How does a small protein grip a surface where greasy patches lie among charged side chains? It has to cover the nonpolar parts without stranding a charge away from water or a partner. That is the problem posed by this largely helical site on a Fido domain-containing protein from Desulfolutivibrio.

Target: MDTPFECVTLAEIVEANRRLITRFGGRHALMQPGSLEHALARVHGVIPGDPDLPTTTAKAAFLCLRLAQGHFFFDGNKRTAFWTCKATLHLNGFNLSLDTGDVVGRMVSMALKEMDVAAVECWLLTGLTRR

Starting binder, 70 residues: MSYSEEVEAFLRGWAGGLDEAPMDLLALSSRMPARTFLYLFEEYRRDPESPGGRRFQREFEAYLARRAAA

Predicted starting complex, target first:
Amino acid sequence: MDTPFECVTLAEIVEANRRLITRFGGRHALMQPGSLEHALARVHGVIPGDPDLPTTTAKAAFLCLRLAQGHFFFDGNKRTAFWTCKATLHLNGFNLSLDTGDVVGRMVSMALKEMDVAAVECWLLTGLTRR
Amino acid sequence: MSYSEEVEAFLRGWAGGLDEAPMDLLALSSRMPARTFLYLFEEYRRDPESPGGRRFQREFEAYLARRAAA
Repeated sequence: MDTPFECVTLAEIVEANRRLITRFGGRHALMQPGSLEHALARVHGVIPGDPDLPTTTAKAAFLCLRLAQGHFFFDGNKRTAFWTCKATLHLNGFNLSLDTGDVVGRMVSMALKEMDVAAVECWLLTGLTRR
Repeated sequence: MSYSEEVEAFLRGWAGGLDEAPMDLLALSSRMPARTFLYLFEEYRRDPESPGGRRFQREFEAYLARRAAA
């Protein structure tokens, strides 16, 4: 709670998309750089907004959801969203261990706009441990 | 320096502990309508031998074959 929130950078998220696309297929293109910048500003507290993001897990959930449904990239949004979430939680001293099938279903549900930030955070908490 | 090295290790390890199966399945999910993917995937998880489960298997095997040929 006292430590600053650590987050992967915009450049690292873009690079993650590129590597995931290279390995698993698709086309790499950042379509909405401003939207990605805005999402990062939200989790760093530079810009206020709703919902409030009081915890590290809420911030990770917000990034995950925005990346999965926001069409920031031409392709690989769900893959990049999950990677970003897990990498960011890792930087904050957490390990995220979730059932593979559950990950796939939840990420698709986010892209279908069937989950909100609170639901994503609740889900992440079921697999979160401190490292 | 440790920040950059830690993230680079994560990038190289497919997020370090991230099973590759979620990434292949998520890649497949982008190749068909999202509702169709969910239906077929849930049928596969429930019963791989169901008509939906068998169709899911065929779609995933085709995806893997295309990826291997690339």

Every structure here is computed, as is every verdict on binding; nothing is measured. Each variant is built from the current lead, initially the starting binder, and compared with it.

## Positions 10 and 25

Q: Would the F10L, L25V variant outcompete the current lead?

A: No, it is predicted to lose. In helix 1, F10 lies against the target's W83, K86, A87 and H90; leucine keeps A87 and H90 and hydrogen-bonds to W83 through its backbone. In helix 2, V25 still meets the target's V104. Both side chains shrink, so thinner packing may be the cost.

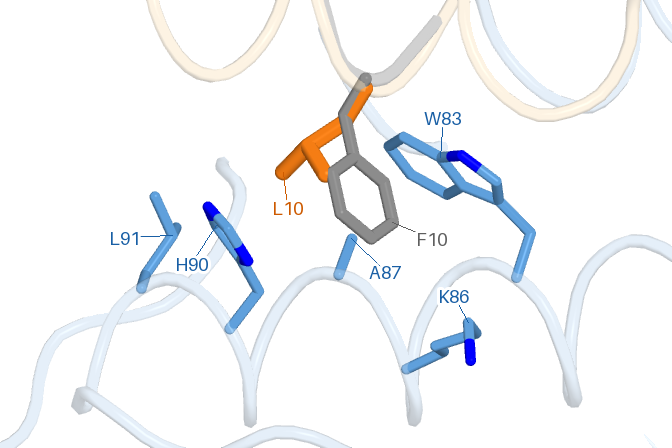
F10L near the target's W83, A87 and H90, with the old side chain gray, the new one orange and target residues blue. Here and below, any dashes link polar atoms that lie close in one sampled model; some don't hold up in repeat predictions, and the text doesn't count them.

## Positions 22 and 35

Q: Would P22Y with R35Y bind less well?

A: Yes, far less well, by prediction. Y22 reaches beyond the target's T100 to F82 and V103, while Y35 trades a salt bridge with the target's E114 for a hydrogen bond. Added contact may not repay the loss of that charge pair and of proline's rigidity.

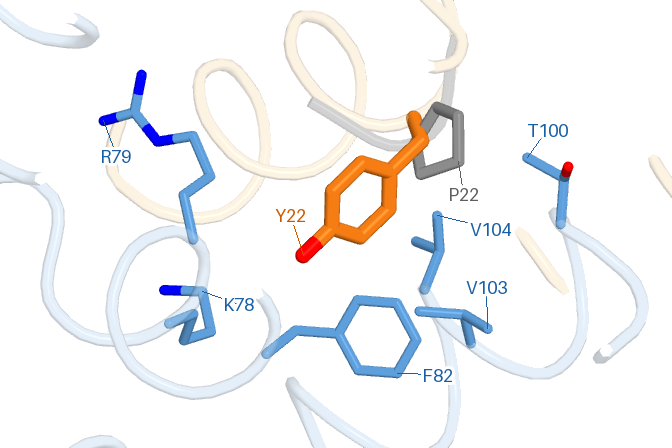
P22Y near the target's F82, T100 and V103.

## Positions 34 and 35

Q: Is A34M with R35L, in helix 3, enhancing, neutral or detrimental?

A: Detrimental to predicted affinity. M34 spreads from the target's L112 onto V108 and A111, but L35 only grazes L112 and cannot pair with E114. The missing salt bridge is again a suspect.

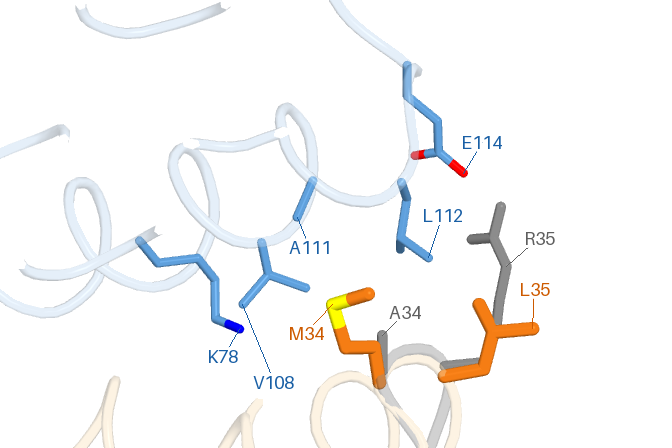
A34M and R35L near the target's V108, A111, L112 and E114.

## Positions 35 and 37

Q: Could R35F with F37I outcompete the current lead?

A: No, it is expected to lose badly. The mutations remove the charge facing the target's E114 and the ring covering its V104 and V108. The variant cannot be placed reliably, so its contacts are unknown.

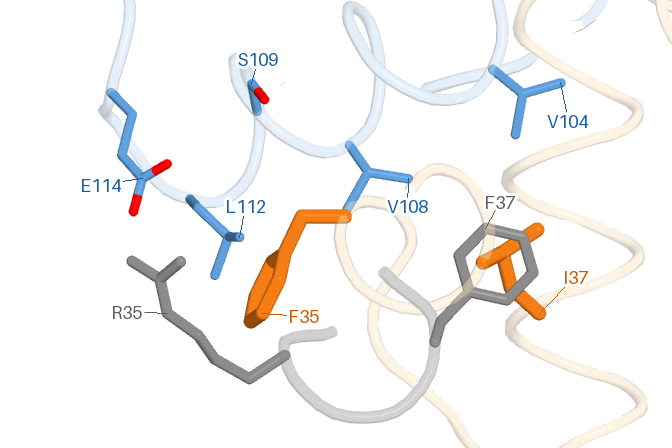
R35F and F37I laid onto the earlier pose, near the target's V104, V108 and E114.

## Positions 22 and 26

Q: Would P22R with L26K weaken binding?

A: Yes, predicted binding falls steeply, and no dependable binding geometry emerges. L26 ordinarily nestles among the target's K78, R79, V104 and M107. A lysine there plausibly brings positive charge against positive charge, though replacing P22, beside the target's T100, may also hurt.

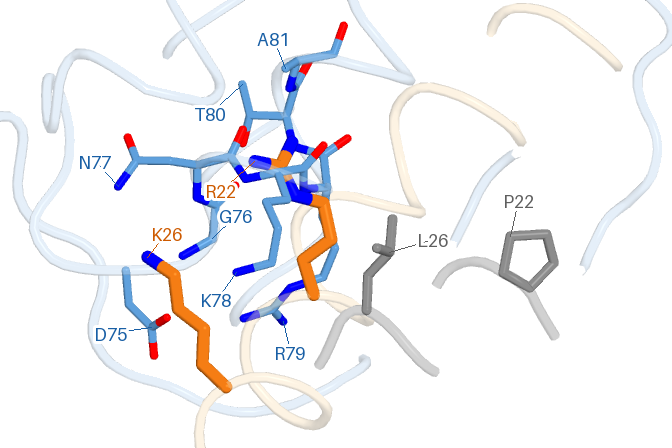
P22R and L26K laid onto the earlier pose, near the target's K78 and R79.

## Position 3

Q: How should we classify Y3A, at the start of helix 1?

A: Neutral, in the calculation. Tyrosine rests against the target's E12, whereas alanine just brushes its L91. The ring apparently contributes little.

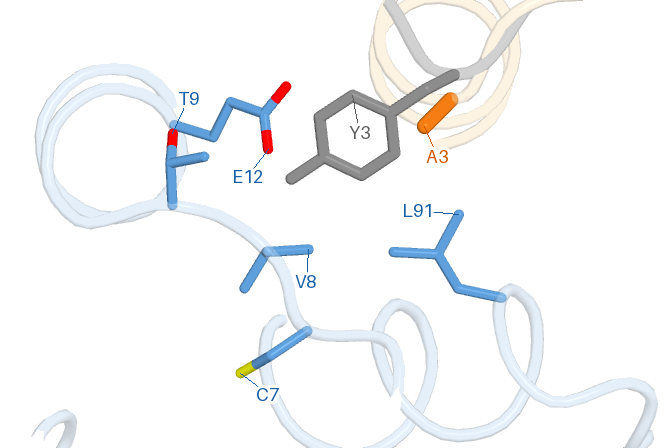
Y3A near the target's E12 and L91.

## Positions 25 and 29

Q: Would L25Q with S29W beat the current lead?

A: No, it is predicted to fall far behind. L25 covers the target's V104, and S29 hydrogen-bonds to its K78. Glutamine is less greasy and tryptophan may not fit, but with no trustworthy placement of the variant, these remain guesses.

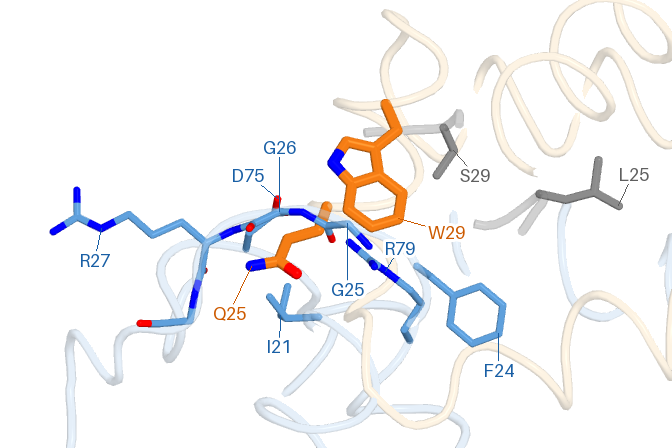
L25Q and S29W laid onto the earlier pose, near the target's F24, D75 and R79.

## Positions 10 and 34

Q: Would F10M with A34D bind less well?

A: No, it is predicted to bind better, and both mutations enter the current lead. Flexible M10 touches the target's A87, H90 and now L91, with a backbone hydrogen bond to W83. D34 retains the target's L112, adds V108 and forms a salt bridge with K78, which loses its hydrogen bond to the binder's S30. The binder's D19 also pairs with the target's K86. Either mutation could be responsible.

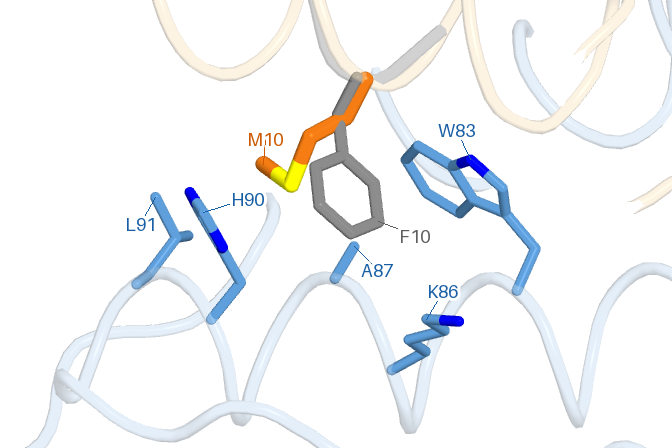
F10M near the target's W83, A87, H90 and L91.

## Position 23

Q: Is M23D, in helix 2, enhancing, neutral or detrimental?

A: Detrimental, as modelled. Methionine spans the target's L20, F24 and R79; aspartate reaches only F24 and makes no salt bridge with R79. This spot seems to need length and nonpolar surface.

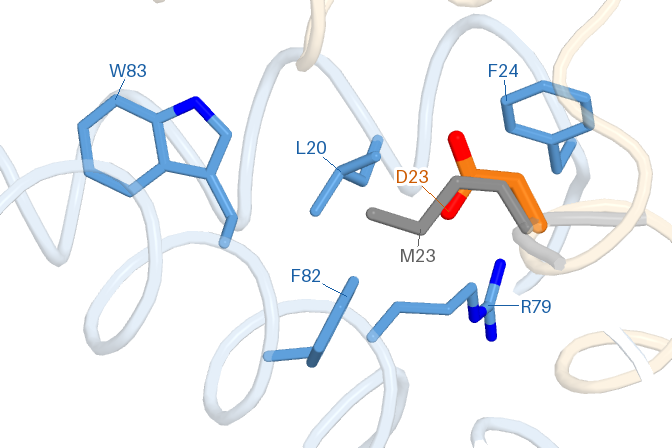
M23D near the target's L20, F24 and R79.

## Positions 17 and 26

Q: Would G17L with L26V outcompete the current lead?

A: No, a heavy loss is predicted. G17, in the loop after helix 1, skims the target's R23, and leucine finds no lasting partner. V26 keeps the target's K78, R79 and V104 but falls short of M107. The binder's D19 also lets go of the target's K86. An underfilled pocket or a constrained loop could explain the drop.

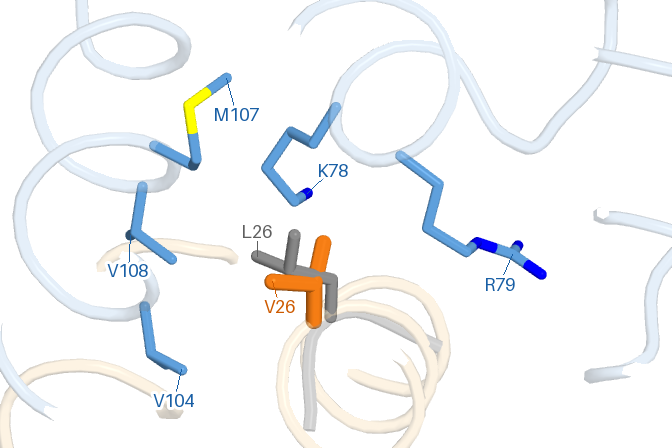
L26V near the target's K78, R79, V104 and M107.

## Position 7

Q: Would V7I, in helix 1, bind less well?

A: No, about as well, by prediction. Both side chains meet the target's E12 and L91, so the extra carbon seems tolerated without being useful. The current lead keeps valine.

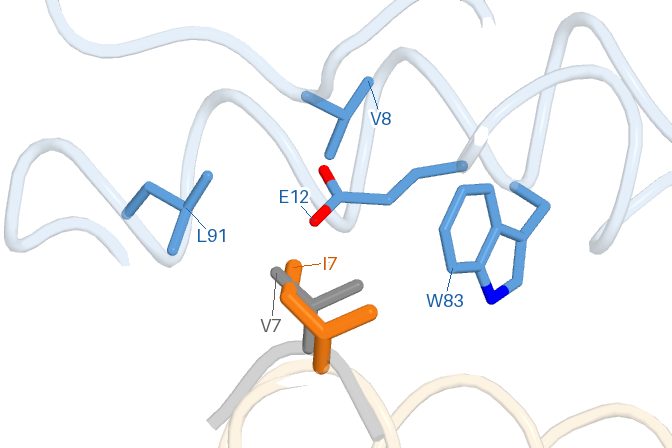
V7I near the target's E12 and L91.

## Position 3 again

Q: How should we classify Y3H?

A: Enhancing for predicted affinity, and histidine joins the current lead. Tyrosine here leans on the target's A11, E12 and E15, whereas histidine hydrogen-bonds to the target's E6 and E12. Since alanine can stand in for tyrosine, the gain probably comes from these polar bonds.

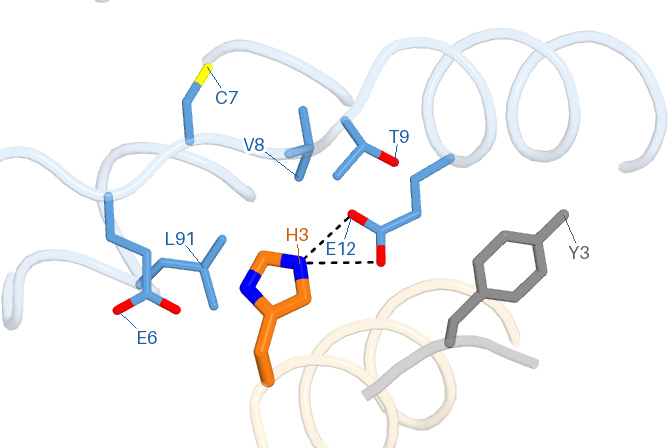
Y3H near the target's E6 and E12, with the old binder laid onto the new pose.

## Positions 34 and 41

Q: Could D34W with F41W, both in helix 3, displace the current lead?

A: No, it is expected to bind far more weakly. W34 covers the target's V108, A111 and L112 but gives up K78. W41 keeps the target's G101 and V104, adding a hydrogen bond to the G101 backbone. The lost polar partnership or the bulk of the new rings may outweigh those additions.

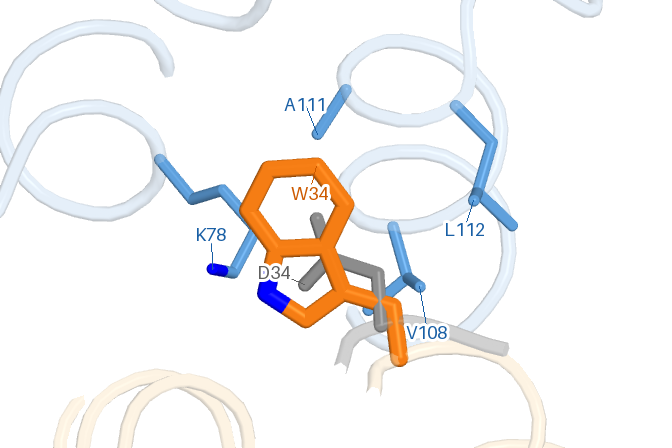
D34W near the target's K78, V108, A111 and L112.

## Positions 14 and 18

Q: Would the loop mutations W14E and L18V weaken binding?

A: No, predicted binding improves, and the current lead takes both. Glutamate abandons tryptophan's contacts with the target's L20 and W83. But where L18 has no stable partner in the preceding lead, V18 settles against the target's F82, W83 and K86, and the binder's G17 backbone hydrogen-bonds to that lysine. The loop seems to reseat itself, though neither mutation can be credited alone.

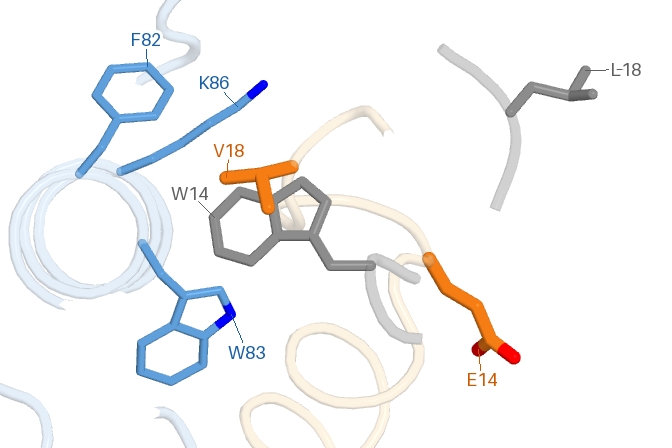
W14E and L18V near the target's F82, W83 and K86, with the old binder laid onto the new pose.

## A ring swap at position 3

Q: Is H3F enhancing, neutral or detrimental?

A: Detrimental, the calculation says. Phenylalanine lies along the target's A11, E12 and E15, much as tyrosine does, and cannot make histidine's hydrogen bonds to the target's E6 and E12. That supports the idea that polar bonding is what pays here.

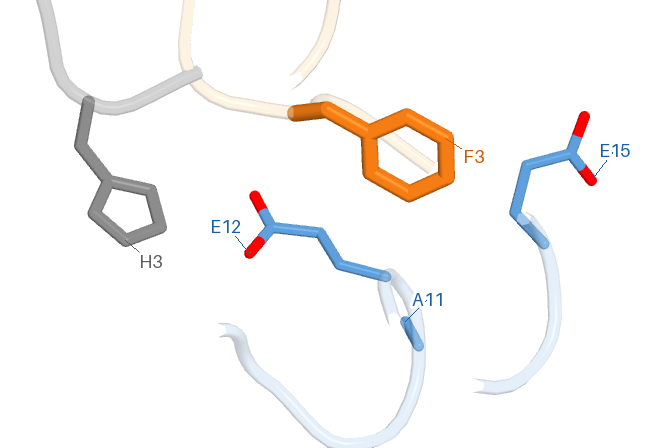
H3F near the target's A11, E12 and E15, with the old binder laid onto the new pose.

## Positions 24 and 34

Q: Would D24R with D34N outcompete the current lead?

A: Plausibly not; they are predicted to be evenly matched, so the current lead stays. Position 24, in helix 2, touches the target's F24 with either charge. N34 replaces the salt bridge to the target's K78 with a hydrogen bond. A neutral polar partner may suffice, unless the two mutations offset each other.

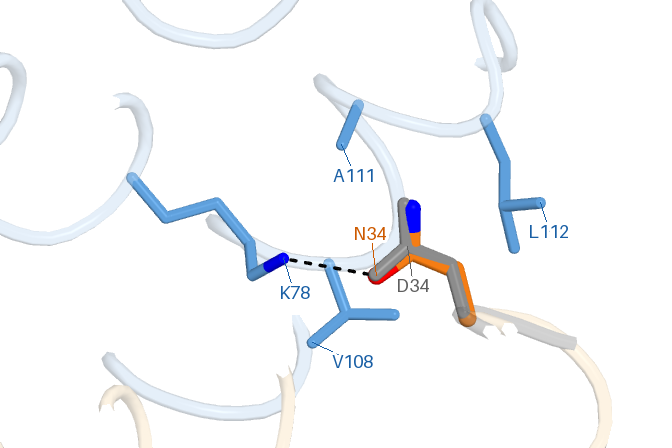
D34N near the target's K78, V108 and L112.

## Positions 25 and 38

Q: Would L25E with L38V bind less well?

A: Yes, less well, as modelled. E25 still meets the target's V104, and V38, in helix 3, its V108, so the contacts alone do not explain the loss. A charge beside a greasy patch, or valine's shorter reach and weaker taste for helices, might.

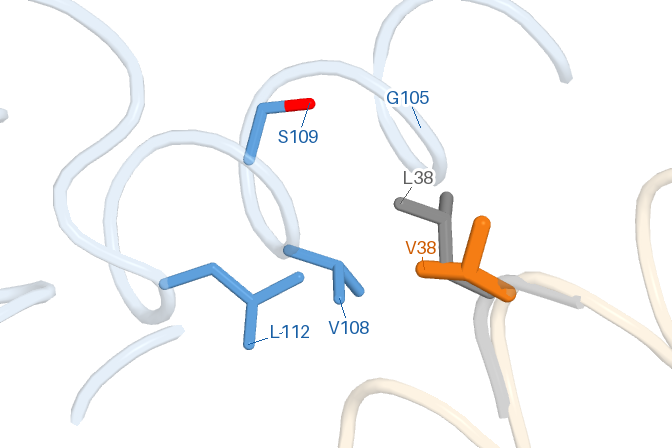
L38V near the target's V108 and L112.

## What this target wants

The best design overall carries Y3H, F10M, W14E, L18V and A34D, and is predicted to bind far better than the starting binder.

Final binder: MSHSEEVEAMLRGEAGGVDEAPMDLLALSSRMPDRTFLYLFEEYRRDPESPGGRRFQREFEAYLARRAAA

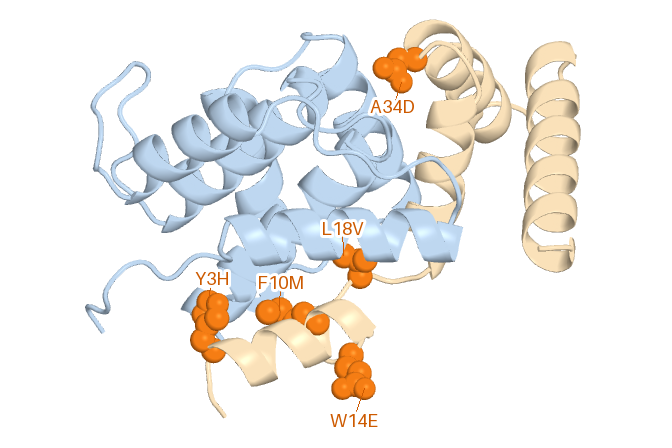
The final complex, with the target pale blue, the binder pale orange and side chains that differ from the start as orange spheres.

The predictions favor a nonpolar core on the binder. M10 and V18 cover the region around the target's W83, and the long M23 spans its L20, F24 and R79. L26 reaches the target's M107, while L25, F37, L38 and F41 cover its V104 and V108.

Around that core, they favor well-matched polar groups: histidine at position 3 for the target's E6 and E12, aspartate or perhaps asparagine at 34 for its K78, and arginine at 35 for its E114. Position 7 accepts valine or isoleucine, and 24 appears to tolerate either charge.

They argue against charge at 23, 25 or 26, shorter side chains at 25, 26, 37 or 38, tryptophan at 29, 34 or 41, and replacing P22, G17 or R35. Most of these warnings come from paired mutations, so individual blame is uncertain; the case against aspartate at 23 stands on its own.